Biochemist: The target is the clostridial flagellar assembly factor FliW: MKFNTRDFGTLELPEEEILIFKQPLFGFEQYRRFALIHNADIGDGMVWLQSVDEPSLCFVLLDPDGLPGSFSPKLPDRVTELLGEGEYFCWVLCTIPENVRKATVNLKSPVLVNPQNASAAQIMLEQDYPVRFPLSREEATPC

The binder is a nanobody, numbered sequentially along its chain, and starts as: DVQLVESGGGLVQPGGSLRLSCAASESIADVVFMAWYRQGPGEQRELVAVITSSGKTAYADSVKGRFTISRDNAKNMVYLLMSNLRPEDTAVYYCNRVNRTPWGQGTQVTVSS

Co-folded model of the target and the binder:
Amino acid sequence: MKFNTRDFGTLELPEEEILIFKQPLFGFEQYRRFALIHNADIGDGMVWLQSVDEPSLCFVLLDPDGLPGSFSPKLPDRVTELLGEGEYFCWVLCTIPENVRKATVNLKSPVLVNPQNASAAQIMLEQDYPVRFPLSREEATPC
Amino acid sequence: DVQLVESGGGLVQPGGSLRLSCAASESIADVVFMAWYRQGPGEQRELVAVITSSGKTAYADSVKGRFTISRDNAKNMVYLLMSNLRPEDTAVYYCNRVNRTPWGQGTQVTVSS
């Protein structure tokens, strides 16, 4: 599958690698098909979630294991019905305002991926995690 | 386009250990998911282990606690350390990006009493 992107030019990926969101991103319910893009030069814990249908729609995802503190999500019982059997991988959405020192991540509603069937979902956790967790308490950290 | 070559298989006694290697012909640093699969005689290929670009791992229930996947992006290598091997682990083992074709030749692991 070939698709255009604002930030990465024209990409070509096998259709099997394109994620299908079974429960869409909040506020972006019409966009179900995304690619994960990684660039090792900018760090190991960051990926882009790029829409294959809208070239300008792209989110920054972070691996929550790199954040201070402990993040141990308990997945709702229905995750298996949405994403099928297998193991799931978890990223958190990064919000980067004009002042990048105020970047935050959404720990309340992580993005789950089942790579075995290329399914994904944004899931609201029952645990009391913050929607806006700072990446740096007093210092800028790019996302 | 990326060629993946599996090696390190062999004959081992139950309870033994092996380390499988997967050499990539090109950089795998930007590949989000790398995996090991296996296919036993007359069986379908199954996912054994997955590792992300940040080093997070997941395993099939049948191998949890016994197998360890790792990757070395600088050397373009993926590894599978297998411990406490059982006869049911006998299979051809394949390395690949998740859900990708074609498959390499694989490396045979045989666990016999």

Where does it sit?

Structural biologist: Against FliW's strand residues Leu36, Phe89, Trp91 and Val113 and the loops bearing His38 and Pro115, with the acidic Glu17, Asp63, Asp65 and Glu87 nearby. Every structure and binding effect here is a computed prediction, not an experimental measurement.

Biochemist: The first trial changes the nanobody's Arg100 to Pro, in CDR3. What happens?

Structural biologist: The arginine rests on FliW's Pro14 and forms a salt bridge with Glu17. The modelled interface deteriorates sharply, leaving no reliable pose. Proline removes the charge and restricts the backbone, which may distort the loop. The starting design remains the incumbent, our best so far.

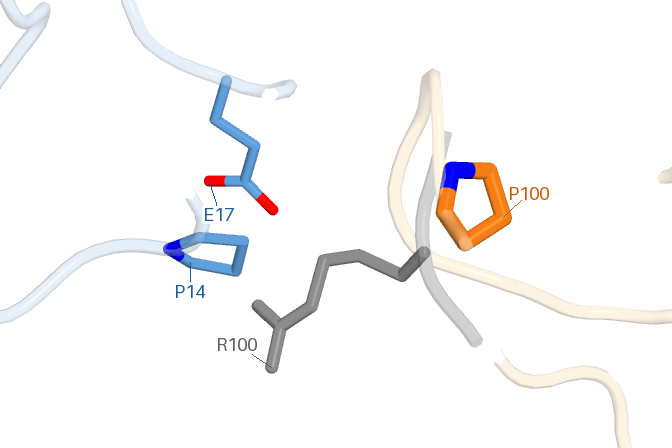
Arg100 to Pro near FliW's Pro14 and Glu17, with the old side chain gray, the new one orange and target residues blue. Only one of the repeated predictions is pictured each time, with dashes for its possible hydrogen bonds; the discussion ignores those that don't recur across predictions.

Biochemist: What about Ser54 to Ile, in CDR2, with Arg100 to Lys?

Structural biologist: Ser54 touches FliW's Asp44 and hydrogen-bonds to Asp63, while Arg100 meets Pro14 and Glu17. Predicted binding is essentially unchanged, so the incumbent stays. Isoleucine lies against Gly45 and Asp63, and lysine keeps only Pro14. The nanobody's Ser53 gains a hydrogen bond to His38 and its Arg97 reaches Pro14, perhaps offsetting the lost polar contacts.

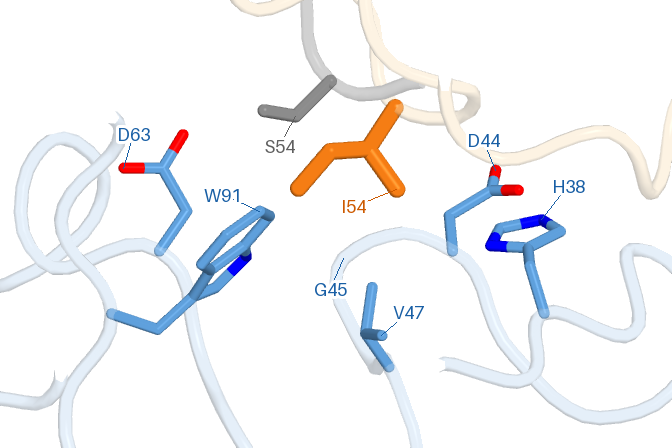
Ser54 to Ile, with FliW's Asp44, Gly45 and Asp63.

Biochemist: And Phe33 to Pro with Ser53 to Thr?

Structural biologist: Phe33, in CDR1, nestles among FliW's Leu36, Phe89, Trp91, Val113 and Pro115; Ser53, in CDR2, touches His38. The pair badly underperforms in silico and cannot be placed with confidence. I suspect the loss of the aromatic ring, though the two mutations are not separated.

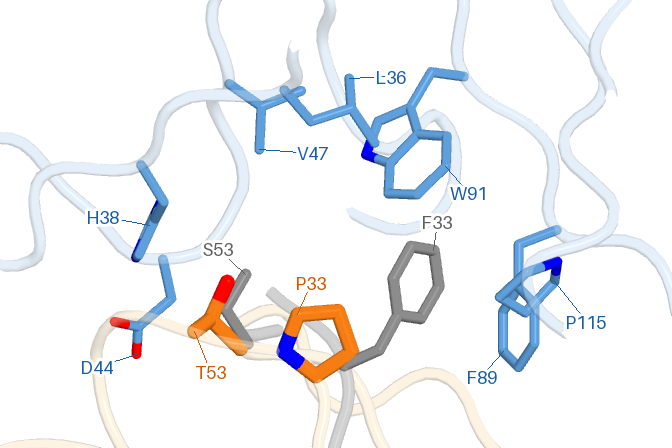
Phe33 to Pro and Ser53 to Thr, overlaid on the earlier pose beside FliW's His38, Phe89 and Trp91.

Biochemist: How do Asp30 to Trp and Val50 to Phe fare?

Structural biologist: Asp30, in CDR1, lies against FliW's His38 and hydrogen-bonds to the Ala40 backbone. Val50, in CDR2, touches Phe89. The predicted effect is negative. Tryptophan reaches Leu13 and makes a backbone bond with His38, and phenylalanine adds Pro115 and Gln116. But the Ala40 bond and the nanobody's Arg100 salt bridge disappear, so the extra bulk may unsettle the fit.

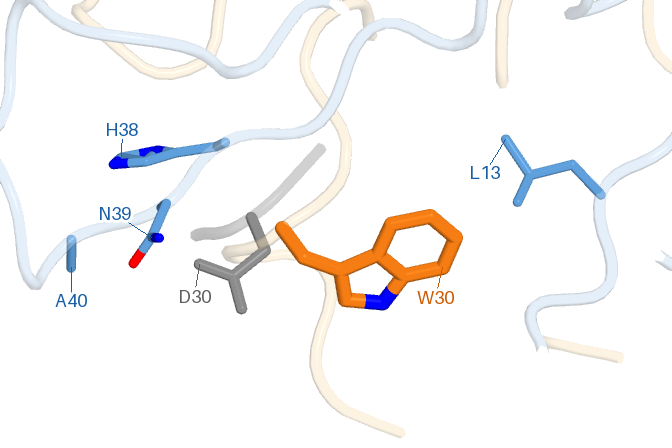
Asp30 to Trp, with FliW's Leu13, His38 and Ala40.

Biochemist: Next come Tyr59 to Leu and Val98 to Met.

Structural biologist: Tyr59, in CDR2, only grazes FliW's Glu87, and Val98, in CDR3, sits on Pro115. The modelled interface improves, making this the incumbent. Leucine is just as peripheral, but methionine spans Glu17, Pro115 and Ala118, although the nanobody's Asn99 loses its bond to the Pro115 backbone. The longer, flexible side chain is the likelier contributor, but it is not tested alone.

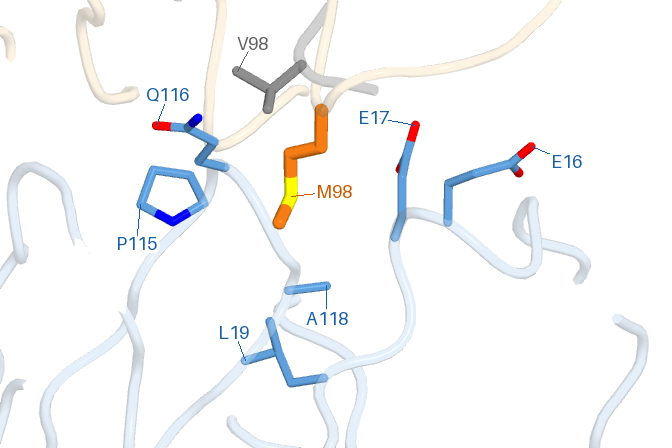
Val98 to Met, with FliW's Glu17, Pro115 and Ala118.

Biochemist: On that background, what of Ala29 to Tyr, Val32 to Tyr and Val50 to Ala?

Structural biologist: In CDR1, Ala29 brushes FliW's His38 and Ala40, and Val32 fits against Leu36 and Trp91. Val50 now touches Phe89 and Pro115. The combination is predicted to weaken binding greatly, and no dependable pose emerges. The tyrosines could crowd CDR1, or alanine could leave a gap.

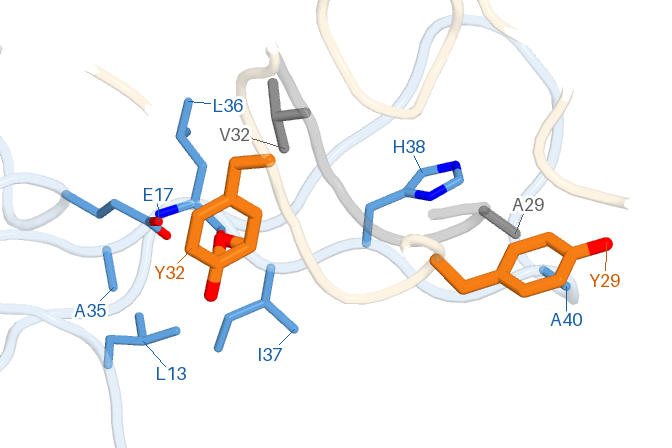
Val32 to Tyr and Ala29 to Tyr, with FliW's Leu36, His38 and Ala40.

Biochemist: Then Val50 to Ile, Arg97 to Asn and Asn99 to Phe?

Structural biologist: Val50 covers FliW's Phe89 and Pro115. In CDR3, Arg97 forms a salt bridge with Glu17, and Asn99 skims Glu16 and Gln116. The predicted effect is strongly negative, with the placement uncertain. Losing the charge pair is a plausible cause, but either of the other mutations could share the blame.

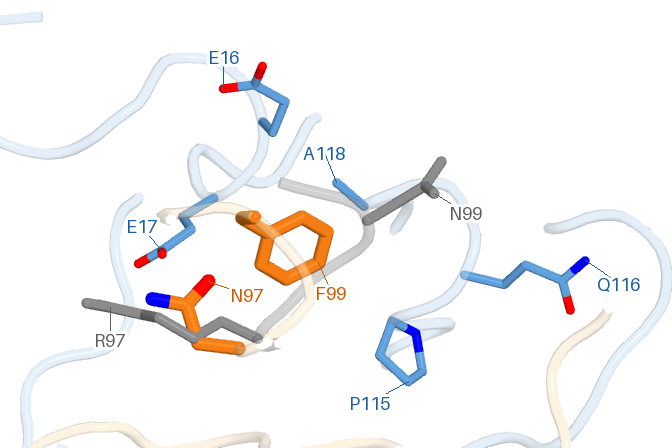
Asn99 to Phe and Arg97 to Asn, overlaid on the earlier pose near FliW's Glu16, Glu17 and Gln116.

Biochemist: What does Thr101 to Ser do alone?

Structural biologist: This CDR3 threonine hydrogen-bonds to FliW's Glu16. The variant underperforms in silico. Serine keeps a hydroxyl yet makes no lasting contact, and the nanobody's Met98 loses Glu17. Threonine's methyl branch may hold the hydroxyl and the loop in position.

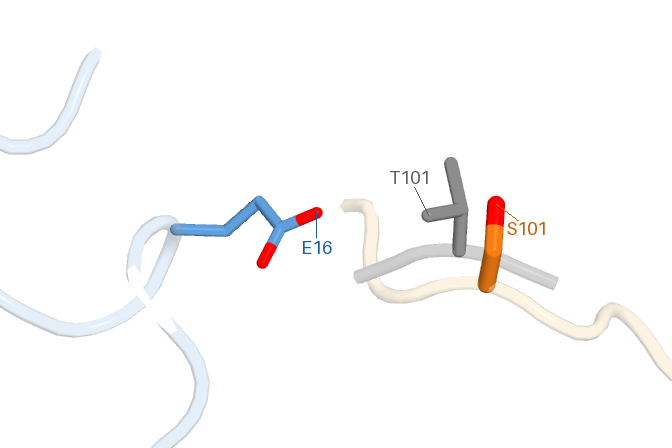
Thr101 to Ser beside FliW's Glu16.

Biochemist: And Ala58 to Gly, in CDR2?

Structural biologist: The alanine presses on FliW's Glu87 and Phe89. The mutation is predicted to strengthen binding and joins the incumbent. Glycine makes only faint contact with either, so added packing cannot explain it. Removing the methyl may relieve crowding or let the backbone settle.

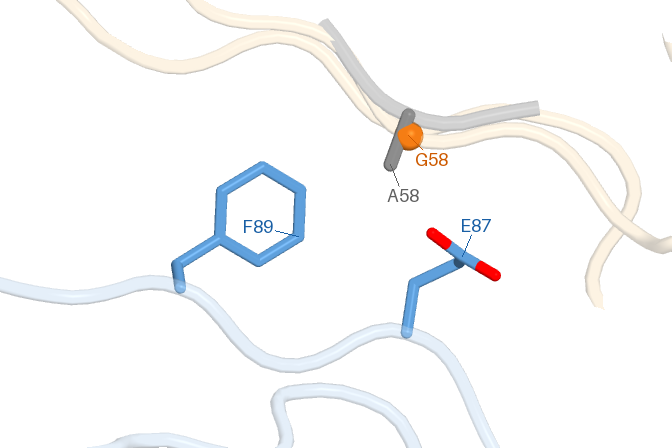
Ala58 to Gly, with FliW's Glu87 and Phe89.

Biochemist: How about Phe33 to Gly?

Structural biologist: The ring here contacts FliW's Phe89, Trp91, Val113 and Pro115. Without it, the modelled interface deteriorates severely and has no trustworthy pose. This single mutation supports the earlier suspicion that the ring anchors the nanobody on that hydrophobic patch.

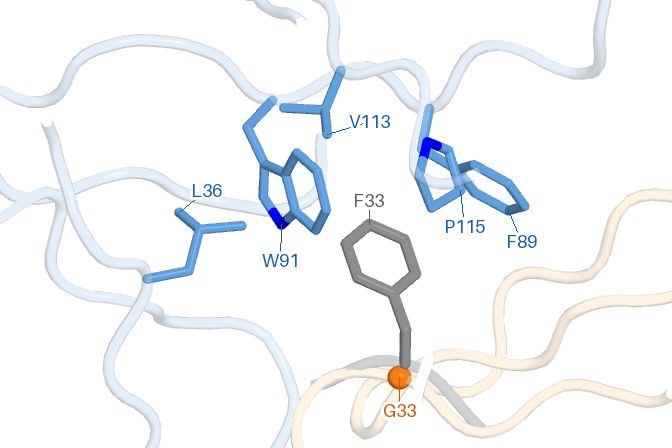
Phe33 to Gly, overlaid on the earlier pose among FliW's Phe89, Trp91, Val113 and Pro115.

Biochemist: Now Ser53 to Phe, Leu59 back to Tyr, and Arg100 to Lys.

Structural biologist: Ser53 touches FliW's His38, Leu59 grazes Glu87, and Arg100 by now contacts only Pro14. This variant outperforms the incumbent in silico and replaces it. Phenylalanine extends over His38, Gly45 and Val47, while tyrosine and lysine keep their predecessors' contacts. The new nonpolar packing probably outweighs the lost bond between the nanobody's Ser54 and Asp63, though no trial isolates it.

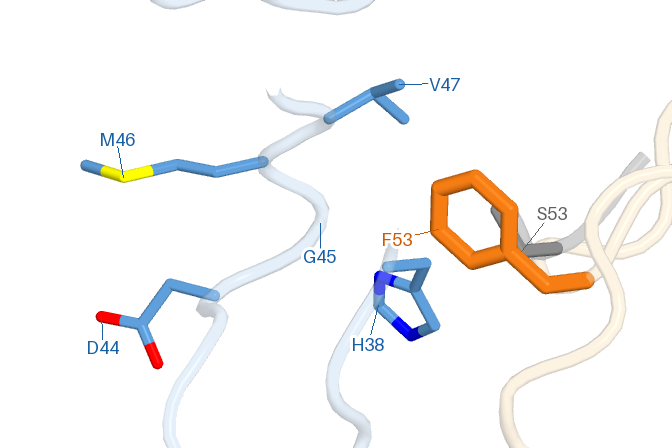
Ser53 to Phe, with FliW's His38, Gly45 and Val47.

Biochemist: What follows from Gly58 to Ser?

Structural biologist: Glycine lies just within reach of FliW's Glu87 and Phe89. The predicted effect is negative. Serine bonds to the Glu87 backbone and meets Phe89, but the nanobody's Phe33 trades Val113 and Pro115 for Leu36. A side chain here seems to nudge the anchor out of place.

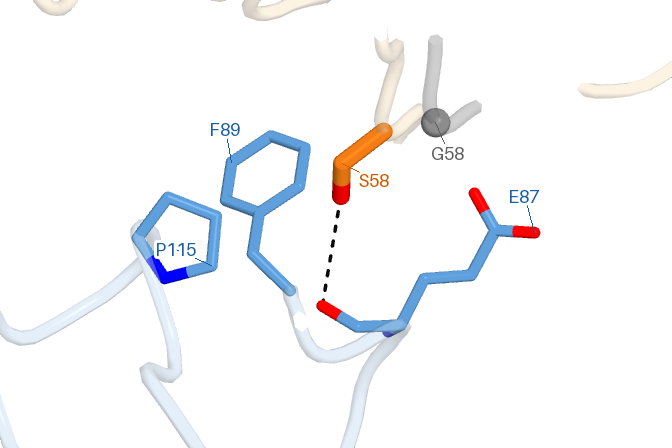
Gly58 to Ser, with FliW's Glu87, Phe89 and Pro115.

Biochemist: And Gly58 to Asn with Met98 to Lys and Asn99 to Tyr?

Structural biologist: Gly58 makes those same light contacts, Met98 spans FliW's Glu17, Pro115 and Ala118, and Asn99 bonds to the Gln116 backbone. Together the mutations are predicted to weaken binding substantially. The nanobody shifts: asparagine bonds to Glu87 and Gln116, tyrosine reaches Leu13, Leu36 and Ile37, and lysine retains only Glu17. Its Phe33 again leaves Val113 and Pro115, which the new contacts apparently cannot make up for.

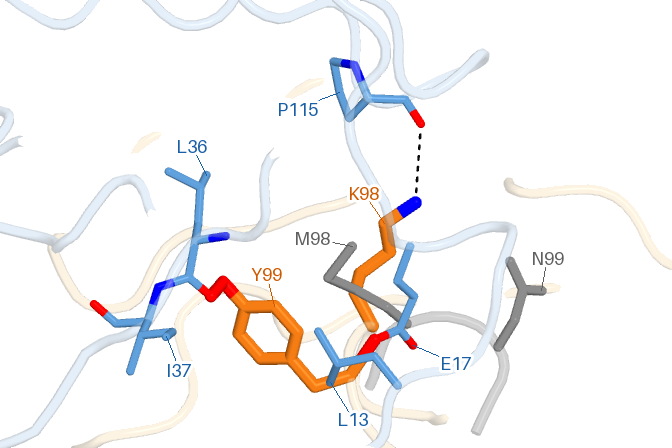
Asn99 to Tyr and Met98 to Lys, with the old binder overlaid on the new pose near FliW's Leu13, Glu17, Leu36 and Pro115.

Biochemist: Suppose Gly58 to Asn comes with Ser54 to Asn instead?

Structural biologist: Ser54 now barely reaches FliW's Asp63, and Gly58 skims Glu87 and Phe89. The modelled interface deteriorates. Asn54 bonds to Asp63 and Asn58 to the Glu87 backbone, while the nanobody's Thr101 loses its backbone bond to Glu16. That fits a preference for glycine at 58, although Asn54 may contribute.

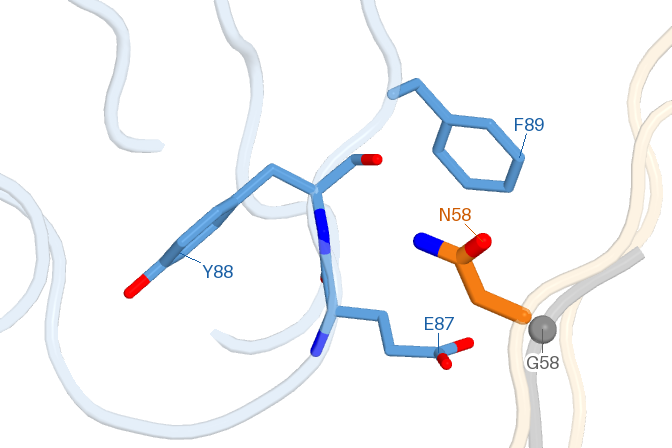
Gly58 to Asn, with FliW's Glu87, Tyr88 and Phe89.

Biochemist: What about Asp30 to Gln, Lys56 to Tyr and Met98 to Lys?

Structural biologist: Asp30 contacts FliW's His38, Asn39 and Ala40. Lys56, in CDR2, lies on Phe89 and forms salt bridges with Asp63 and Asp65, and Met98 covers Glu17, Pro115 and Ala118. The variant underperforms heavily in silico, with no convincing pose. Tyrosine cannot replace those salt bridges, and lysine probably suits Met98's largely nonpolar site poorly, but their shares are unknown.

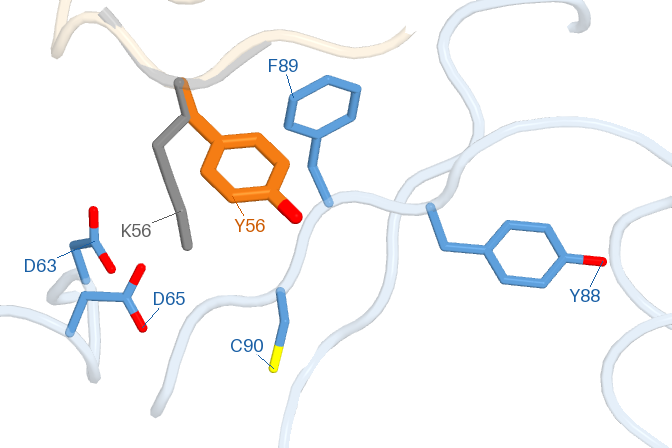
Lys56 to Tyr, overlaid on the earlier pose near FliW's Asp63, Asp65 and Phe89.

Biochemist: And Lys100 to Tyr?

Structural biologist: Lysine rests on FliW's Pro14. The mutation is predicted to weaken binding. Tyrosine keeps that contact, but the nanobody's Arg97 loses its packing against Pro14 and Glu17, and Asn99 its bond to Gln116. The ring may disturb its CDR3 neighbours, and losing a positive charge near FliW's glutamates may also hurt.

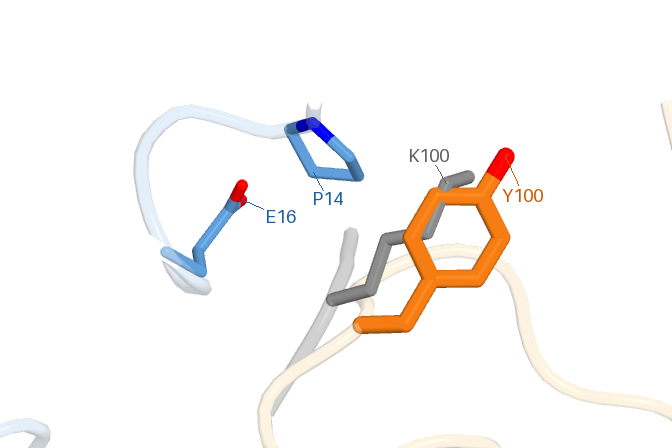
Lys100 to Tyr, with FliW's Pro14 and Glu16.

Biochemist: Which design is best overall?

Structural biologist: The one carrying Ser53 to Phe, Ala58 to Gly, Val98 to Met and Arg100 to Lys, with Tyr59 restored. It far outperforms the start in silico, and its interface is predicted with confidence: DVQLVESGGGLVQPGGSLRLSCAASESIADVVFMAWYRQGPGEQRELVAVITFSGKTGYADSVKGRFTISRDNAKNMVYLLMSNLRPEDTAVYYCNRMNKTPWGQGTQVTVSS

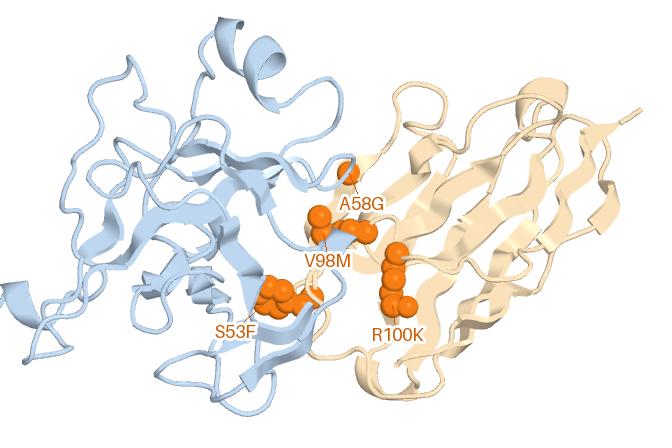
The final complex, with FliW pale blue, the nanobody pale orange and side chains that differ from the start as orange spheres.

Biochemist: So what does FliW want from a binder?

Structural biologist: The predictions favor an aromatic anchor, Phe33, on FliW's Phe89, Trp91, Val113 and Pro115, flanked by the nanobody's compact Val32 and Val50. They appear to reward further nonpolar reach from Phe53 toward FliW's Val47 and from Met98 toward Ala118, and they prefer no side chain at 58.

Around that core, the best design keeps Lys56 facing FliW's Asp63 and Asp65, Arg97 facing Glu17, and Asp30 bonded to the Ala40 backbone, though none is tested alone. The models also favor Thr101 against FliW's Glu16, and lysine or arginine at 100. They argue against removing the anchor's ring, placing proline or tyrosine at 100, or adding hydrogen bonds and bulk at the expense of existing contacts.